User: The target is an Actinomycetes protein containing a group II intron maturase-specific domain. What is its site like, and how should I read the results for this nanobody?

Target sequence, possibly one domain of the protein: MFSAFLPAMGADALKAKSAEVKGWRIHLRTTMDLAELAGWMNPIIRGWMTYYGKFYRSEIYVLRRRINTYLVRWARRKFKRLRSFKRAERWWKGMLRRQPRLFAHWDWMADFLWIR

Starting nanobody: EVQLVESGGRLVRTGGSLRLSCAASGFTDYEYVMGWFRQAPGKEREVVAAINWLSGSTWHADFVKGRFTISRDNAKNTVYLQMNSLKPEDTAVYYCAAYEIPDFPGSEEDKDYWGQGTQVTVSS

Predicted structure:
């Protein structure tokens, strides 16, 4: 049973997961499309959300931002028209609106539900 | 800046129904999770329901047991809480909240916004 008192995803654990995301080299996988990236990433992300998401929200939120950083870099490498920061931001926001559930971490509600 | 205004709180009898509204203004094109919280006197604030603004995905606390339903009208920038089968223990100030997620690298930090609250009182 997952417990609220399981060892925290502390600075070392977060650093280890961040290094794992870096090792995925998402930004270099420009021969894949976004759906293909989501297909292999989502099971891993869902596992992390299940294990950490209820009780380690700030830590898992940092990982969400890191994954999104690599996805934006991927888009900017793959598509010449997205080299502009402004165009990349517009594209990113448009993608979230059109396919808000494409990646498991995009339809994330745990951050809101943790005591506010 | 996002501002949230709740309305619809009033006195109702046990078993009655009520719909709360939360009108939002100042939304940017970022992602938002919106929801309803409540706080009874002497108790900690608790989340009642939430909705992802873009996806429409919803979540409801177990203690409302399908009695409450969150919904949205994106054209009006409004979130609703339909409250059915009300009980005296539902008596509380109900707050609308929005969690802004500017989820593009280089963007500012996420923020939350809160309304002033609307009183719901359920009598016997």
């Amino acid at each position: 049973m997952f417990s609220a008192f399981l060892p925290a995803m502390g600075a070392d654990a977060l650093k280890a997961k961040s290094a794992e995301v870096k090792g995925w080299r998402i930004h270099l996988r420009t021969t894949m499309d976004l759906a293909e990236l989501a297909g292999w990433m989502n099971p891993i992300i869902r596992g992390w959300m299940t294990y950490y998401g209820k009780f380690y929200r700030s830590e898992i939120y940092v990982l969400r931002r890191r994954i999104n950083t690599y996805l934006v870099r991927w888009a900017r490498r793959k598509f010449k028209r997205l080299r502009s920061f402004k165009r990349a931001e517009r594209w990113w926001k448009g993608m979230l609106r059109r396919q808000p559930r494409l990646f498991a971490h995009w339809d994330w509600m745990a951050d809101f539900l943790w005591i506010r | 800046e996002v501002q949230l205004v709740e309305s619809g709180g009033r006195l109702v009898r046990t078993g009655g129904s009520l719909r709360l509204s939360c009108a939002a203004s100042g939304f940017t094109d970022y992602e938002y999770v919106m929801g309803w919280f409540r706080q009874a006197p002497g108790k900690e604030r608790e989340v009642v329901a939430a909705i992802n603004w873009l996806s429409g995905s919803t979540w409801h606390a177990d203690f409302v047991k399908g009695r409450f339903t969150i919904s949205r009208d994106n054209a009006k920038n409004t979130v609703y809480l339909q409250m059915n089968s009300l009980k005296p223990e539902d008596t509380a100030v109900y707050y609308c909240a929005a969690y802004e997620i500017p989820d593009f690298p280089g963007s500012e930090e996420d923020k939350d916004y809160w309304g002033q609250g609307t009183q719901v009182t359920v009598s016997s």

Reply: The site is mostly helical, with some loop residues, and mixes charged side chains, many of them arginines, with aromatic and aliphatic ones. All structures and binding outcomes here are computed, and none is measured. Numbering runs sequentially along each chain and follows no antibody scheme.

User: What does the first round, E31Y in CDR1, do?

Reply: Predicted binding is improved. The binder's Glu31 forms a salt bridge with target Arg64. Tyrosine rests against that arginine and also hydrogen-bonds to the backbone of target Trp106, which probably outweighs the lost charge pairing. The replacement is carried forward.

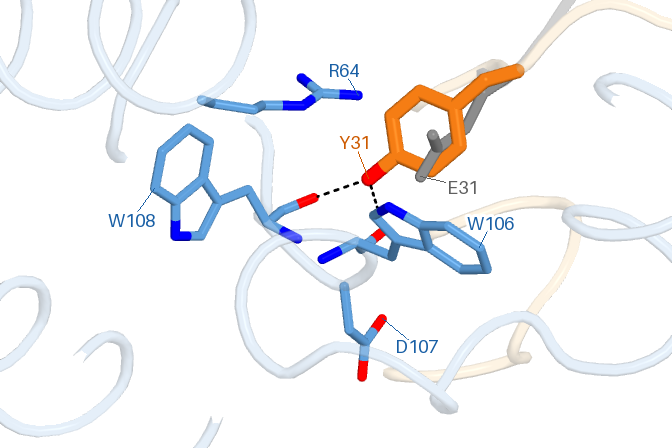
E31Y beside target Arg64 and Trp106, with the old side chain gray, the new one orange and target residues blue. These views use one predicted model apiece and draw its polar contacts as dashes; a bond that most other predictions lack is treated as absent in the text.

User: What about M34L in CDR1 with P102G in CDR3?

Reply: The pair comes out behind the best design so far in the prediction. Leucine grazes target Trp114, where methionine has no lasting contact. Glycine trades proline's light touch on target Trp92 for a backbone hydrogen bond to target Arg65. These contacts don't explain the decline.

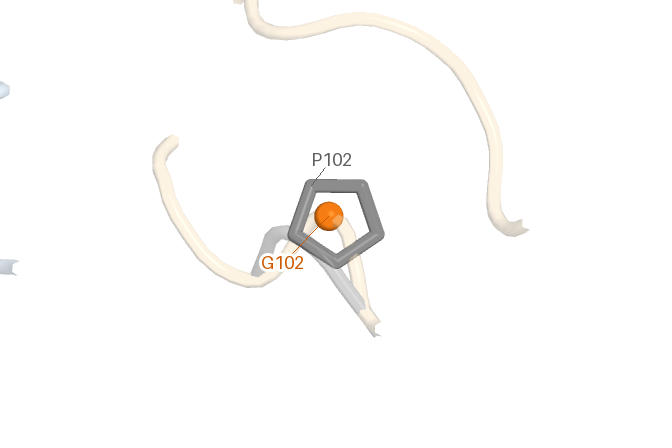
P102G, with no target residue near enough to draw.

User: And Y99L with F104I, both in CDR3?

Reply: Predicted binding is reduced. Leu99 meets target Asp111, Phe112 and Ile115, whereas tyrosine only brushes target Tyr61. But Phe104 nestles among target Val72, Phe85, Ala88, Glu89 and Trp92, and isoleucine loses Val72 and Trp92. It may underfill this largely hydrophobic pocket, though the two effects can't be separated.

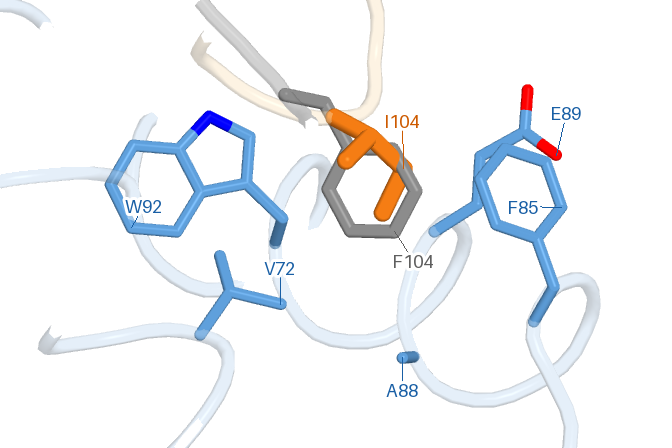
F104I among target Val72, Phe85, Ala88, Glu89 and Trp92.

User: How does S55T in CDR2 fare alongside F104Y?

Reply: The combination is predicted to impair binding. Threonine preserves serine's contacts with target Pro100, Arg101 and Asp107, and tyrosine keeps phenylalanine's pocket partners. Elsewhere, binder Leu54 loses target Leu96, and binder Asp103 loses its hydrogen bond to target Asn68. Either added group might nudge the loops out of place.

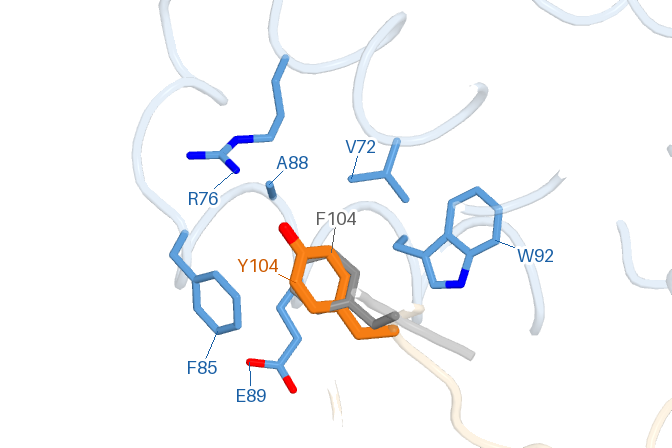
F104Y with target Val72, Arg76, Phe85 and Trp92.

User: What happens with Y31N and V33P in CDR1?

Reply: Predicted binding is sharply reduced, and the complex can't be modelled reliably. The replacements remove the tyrosine that engages target Arg64 and Trp106 and the valine lying against target Met109. Proline could also distort the backbone, but there are no trustworthy new contacts to check.

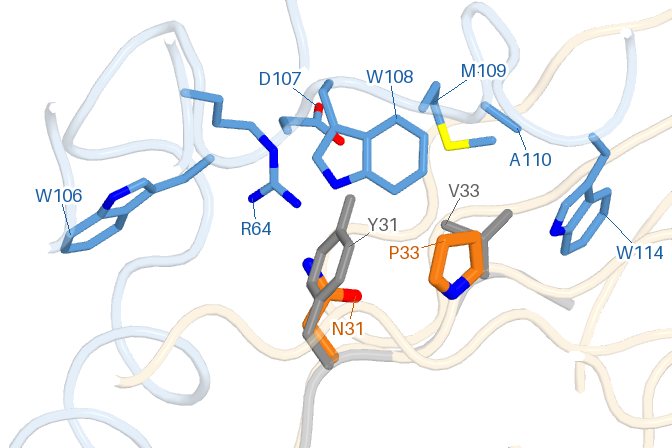
Y31N and V33P with target Arg64, Trp106 and Met109.

User: And D29N with G35K, also in CDR1?

Reply: Together they are predicted to be damaging. Asparagine gives up aspartate's salt bridge to target Arg97 and only skims target Lys93. Lysine, replacing a glycine with no stable contact, just reaches target Phe112 and Ile115. Lost charge pairing or added bulk could be responsible.

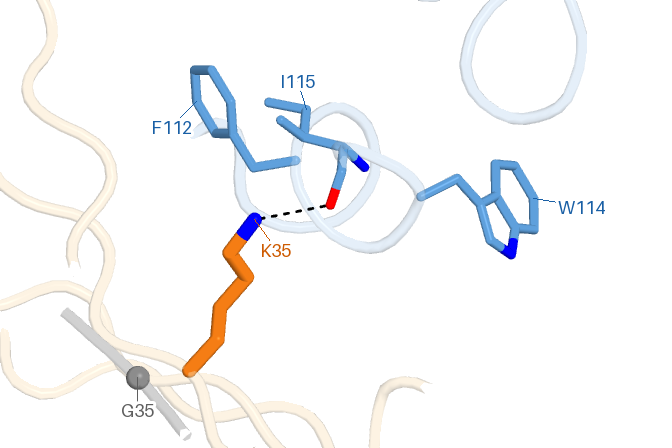
G35K near target Phe112, Trp114 and Ile115.

User: What comes of Y30H in CDR1 with S55R?

Reply: This round comes out far behind in the prediction, with no dependable placement of the binder. Beforehand, Tyr30 hydrogen-bonds to target Glu89 and leans on Lys93, while Ser55 bonds to target Arg101 and Asp107. Arginine may be too large for serine's spot, although histidine could contribute.

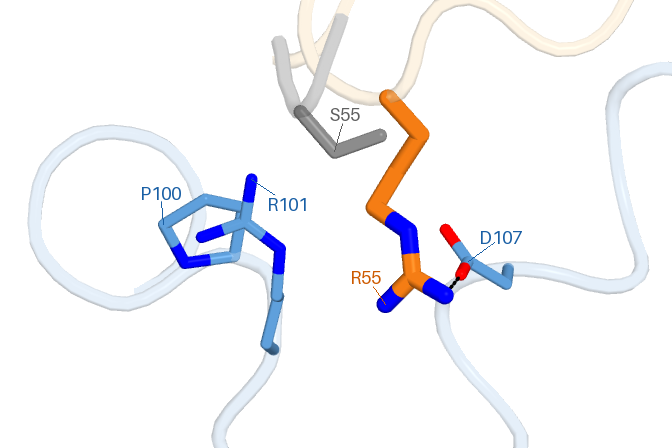
S55R beside target Pro100, Arg101 and Asp107.

User: What does L54Y in CDR2 do alone?

Reply: Predicted binding is essentially unchanged, so leucine stays. Both side chains lie against target Arg97 and Pro100. Tyrosine lets go of target Leu96, but binder Tyr31 picks it up, which suggests an even exchange.

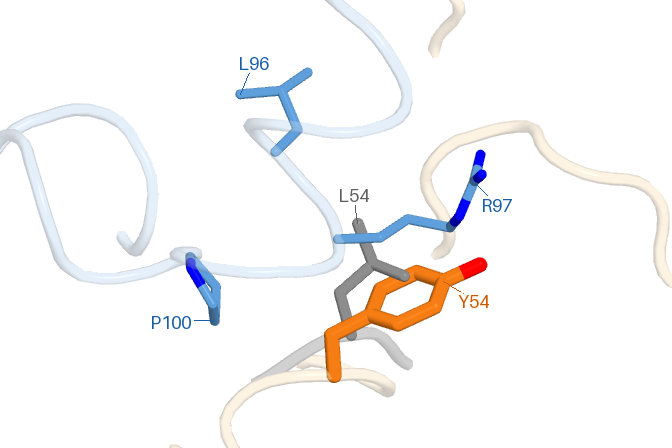
L54Y with target Leu96, Arg97 and Pro100.

User: How about M34F with N52F in CDR2?

Reply: Predicted binding is reduced. Phe34 makes only glancing contact with target Trp114. Phe52 spreads over target Asp107, Trp108 and Met109 but cannot supply asparagine's hydrogen bond to Asp107. Covering a carboxylate while removing its partner is a plausible cost.

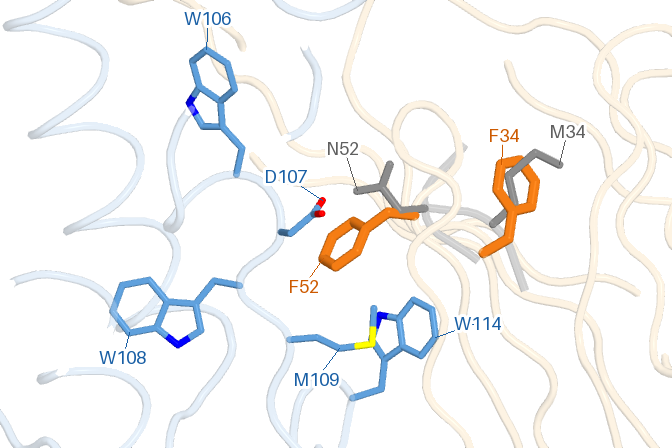
N52F and M34F with target Asp107, Trp108, Met109 and Trp114.

User: And S57F in CDR2 with Y99K?

Reply: These are predicted to impair binding. Lysine settles against target Leu113 and Trp114, in place of tyrosine's faint contact with target Tyr61. Phenylalanine touches target Asp107 but forfeits serine's hydrogen bonds to it and to Arg101, which may be the greater effect.

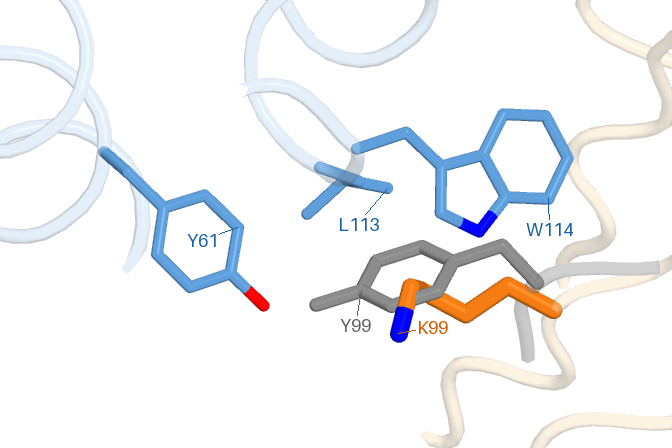
Y99K near target Tyr61, Leu113 and Trp114.

User: What if L54Y is combined with Y99R?

Reply: The pair comes out ahead in the prediction, and both join the best design so far. Tyr54 again covers target Arg97 and Pro100, while Arg99 lies against target Asp111 and Trp114, a setting that suits a flat, positive group. Binder Asp29 also switches its salt bridge from target Arg97 to Lys93. Since L54Y alone is neutral, arginine probably matters, either by itself or together with the tyrosine.

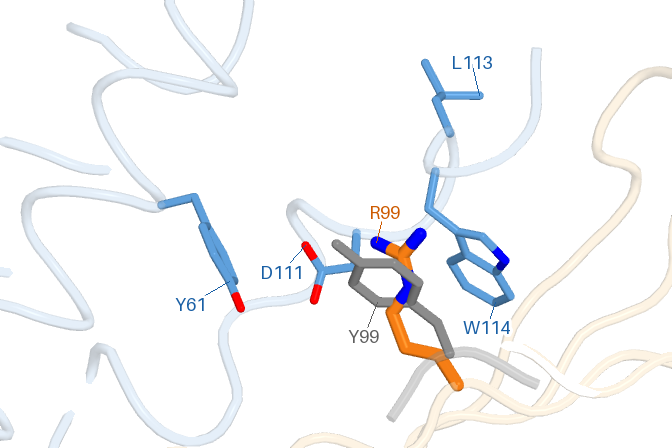
Y99R with target Tyr61, Asp111, Leu113 and Trp114.

User: What follows from D103I and D112M in CDR3?

Reply: They are predicted to be damaging. Isoleucine gains packing against target Trp92, Lys93 and Leu96 but sacrifices a salt bridge to target Arg64 and a hydrogen bond to Asn68. Methionine exchanges a hydrogen bond to target Trp114 for contact with target Phe112 and Ile115. The nonpolar packing apparently fails to repay the polar losses.

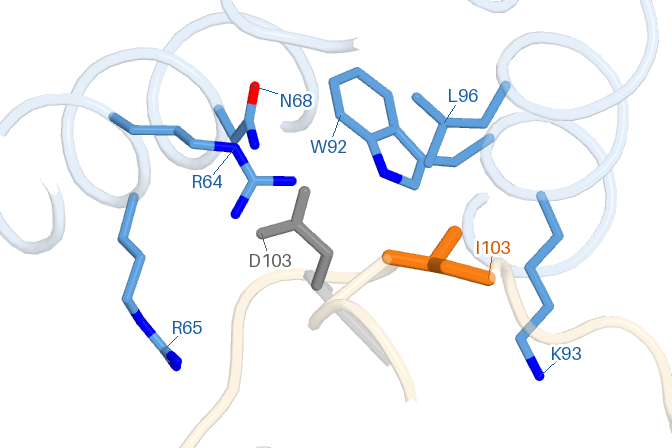
D103I among target Arg64, Asn68, Trp92, Lys93 and Leu96.

User: And S57W by itself?

Reply: Predicted binding is greatly reduced. Tryptophan rests on target Asp107, but serine's hydrogen bonds to target Arg101 and Asp107 disappear, as they do with phenylalanine. A new salt bridge from binder Asp110 to target Arg65 doesn't compensate. This position seems to need a small polar side chain.

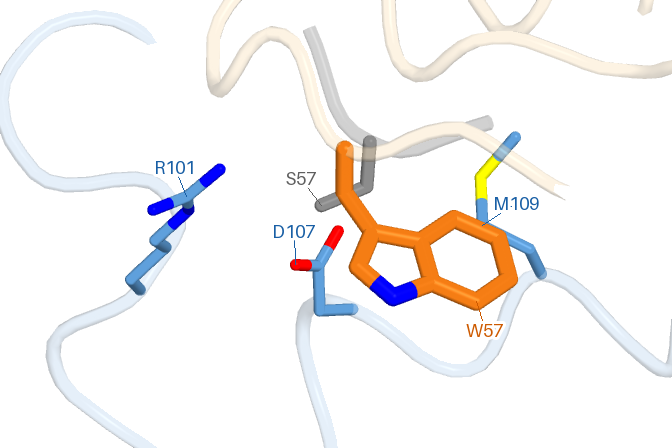
S57W beside target Arg101, Asp107 and Met109.

User: How do M34L and P102G behave on the best design so far?

Reply: This time they are predicted to be tolerated, with no gain, so neither is kept. Residue 34 makes no lasting contact either way. Gly102 again bonds through its backbone to target Arg65, which also gains a salt bridge from binder Asp110. The contrast with the second round suggests that the surrounding sequence matters.

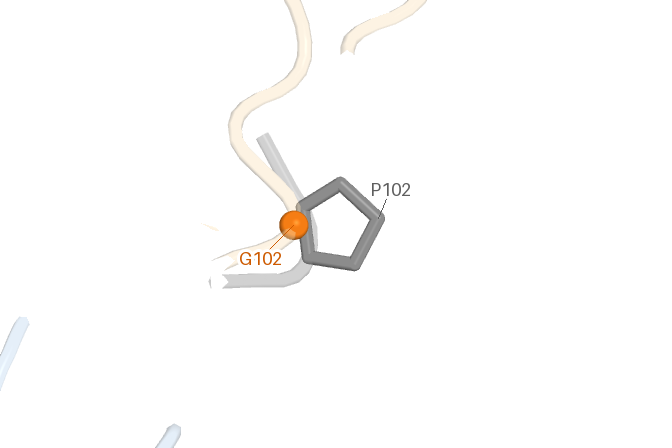
P102G, with no target residue within drawing range.

User: And M34L alone?

Reply: Predicted binding is about the same, and methionine stays. Leucine brushes target Trp114, while binder Asn52 loses touch with target Met109. Taken with the previous round, this implies that P102G adds little alongside Leu34.

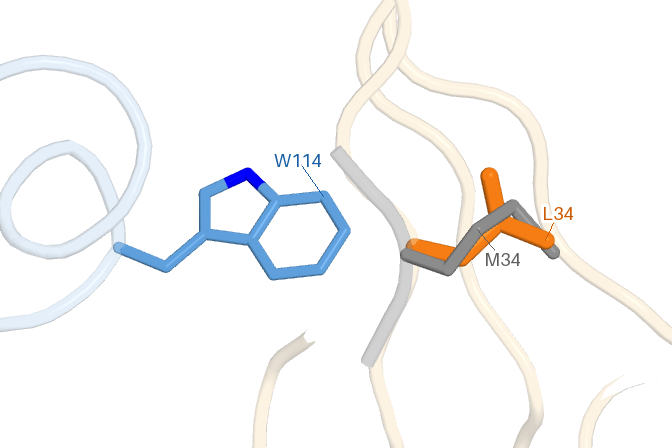
M34L near target Trp114.

User: What about P102G with E109R, also in CDR3?

Reply: This pairing is predicted to be advantageous, and both replacements are carried forward. Pro102 only grazes target Trp92 and Glu109 has no steady partner, whereas Gly102 and Arg109 both make backbone hydrogen bonds to target Arg65. Binder Ser107 also gains a hydrogen bond to target Glu89. The loop may settle better, and shedding a negative charge may help, but neither replacement is tested alone.

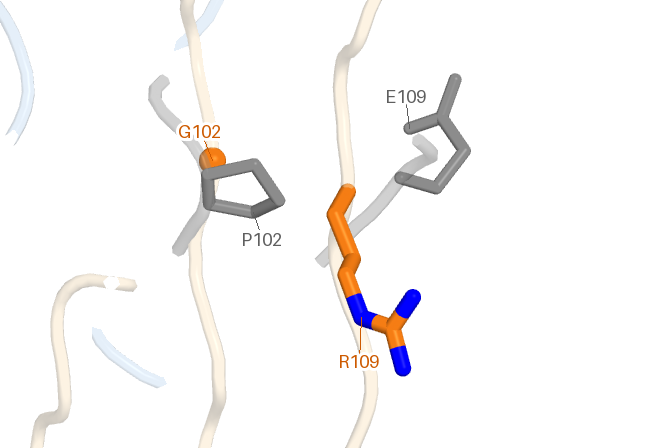
E109R and P102G, with no target residue close enough to show.

User: What do Y54S and S55R do?

Reply: They are predicted to impair binding severely. Serine loses tyrosine's hold on target Pro100 and scarcely reaches Arg97. Arg55 forms a salt bridge with target Asp107 but brings its positive charge close to target Arg101. Binder Asp29 also loses its bonds to target Lys93 and Arg97. Lost packing and repulsion may both contribute.

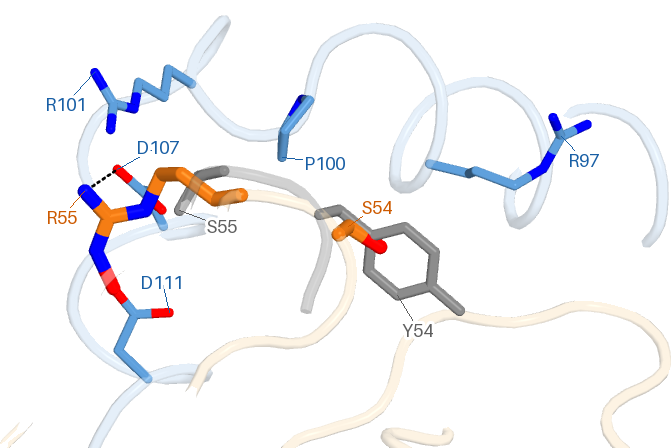
Y54S and S55R with target Arg97, Pro100, Arg101 and Asp107.

User: How does Y54L fare with P105E in CDR3?

Reply: The design comes out behind in the prediction. Leucine regains target Leu96 but loses Arg97. Proline sits against target Thr69 and Val72, while glutamate leaves Val72, bonds to Thr69 through its backbone and forms a salt bridge with target Arg66. Binder Asp29 again loses its bonds, so the new pairing may come at the price of a shifted fit.

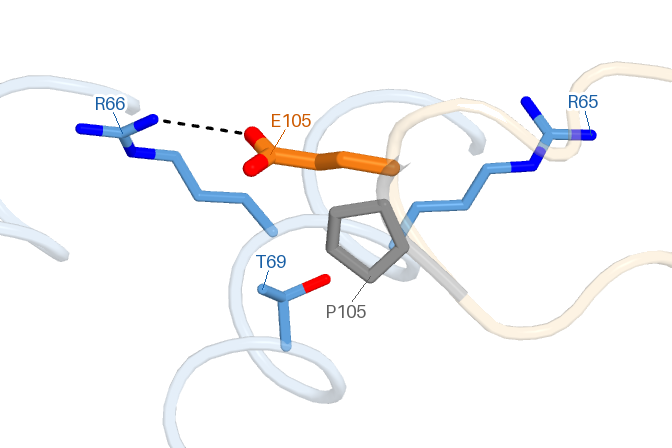
P105E with target Arg65, Arg66 and Thr69, the old binder overlaid on the new pose.

User: And S55D?

Reply: Predicted binding is reduced by a wide margin. Aspartate makes a salt bridge to target Arg101 but loses serine's packing on target Pro100 and its hydrogen bonds to Arg101 and Asp107. Binder Asp29 also comes away from target Lys93. With opposite target charges side by side, either charge at binder position 55 probably meets a repelling neighbour.

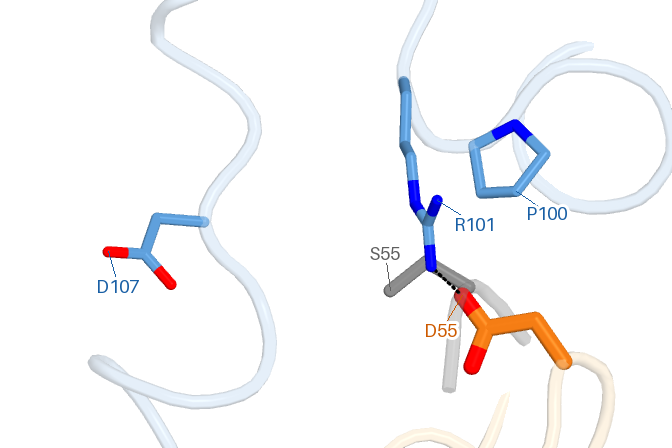
S55D beside target Pro100, Arg101 and Asp107.

User: Which design is best overall, and what does this target want?

Reply: The best carries E31Y, L54Y, Y99R, P102G and E109R. Its predicted binding is greatly improved over the start, with moderate confidence in the modelled interface.

Its sequence: EVQLVESGGRLVRTGGSLRLSCAASGFTDYYYVMGWFRQAPGKEREVVAAINWYSGSTWHADFVKGRFTISRDNAKNTVYLQMNSLKPEDTAVYYCAAREIGDFPGSERDKDYWGQGTQVTVSS

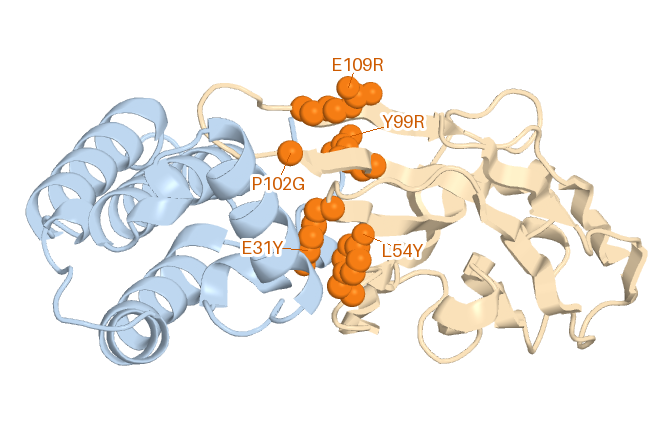
The whole final complex, with the target pale blue, the binder pale orange and side chains that differ from the start as orange spheres.

In CDR1, the predictions favor tyrosine at 31, which in this design bonds to the backbone of target Trp106 and lies against target Leu96 and Arg97. They also support keeping Asp29 opposite target Lys93.

In CDR2, they favor small, neutral hydrogen-bonding side chains, with Asn52, Ser55 and Ser57 gathered around target Arg101 and Asp107. Position 54 suits a larger residue that covers target Pro100, here tyrosine.

In CDR3, they favor Arg99 against target Leu113 and Trp114, Asp103 bonding to target Asn68 and Trp92, Phe104 in the hydrophobic pocket, and Pro105 against target Thr69 and Val72. Gly102 and Arg109 together offer backbone bonds to target Arg65.

The clearest things to avoid are charge at binder position 55 and aromatic bulk at 57. Altering Phe104 or trading polar bonds for nonpolar packing also looks unfavorable, though these lessons, like many of the preferences above, rest on paired replacements and are less certain.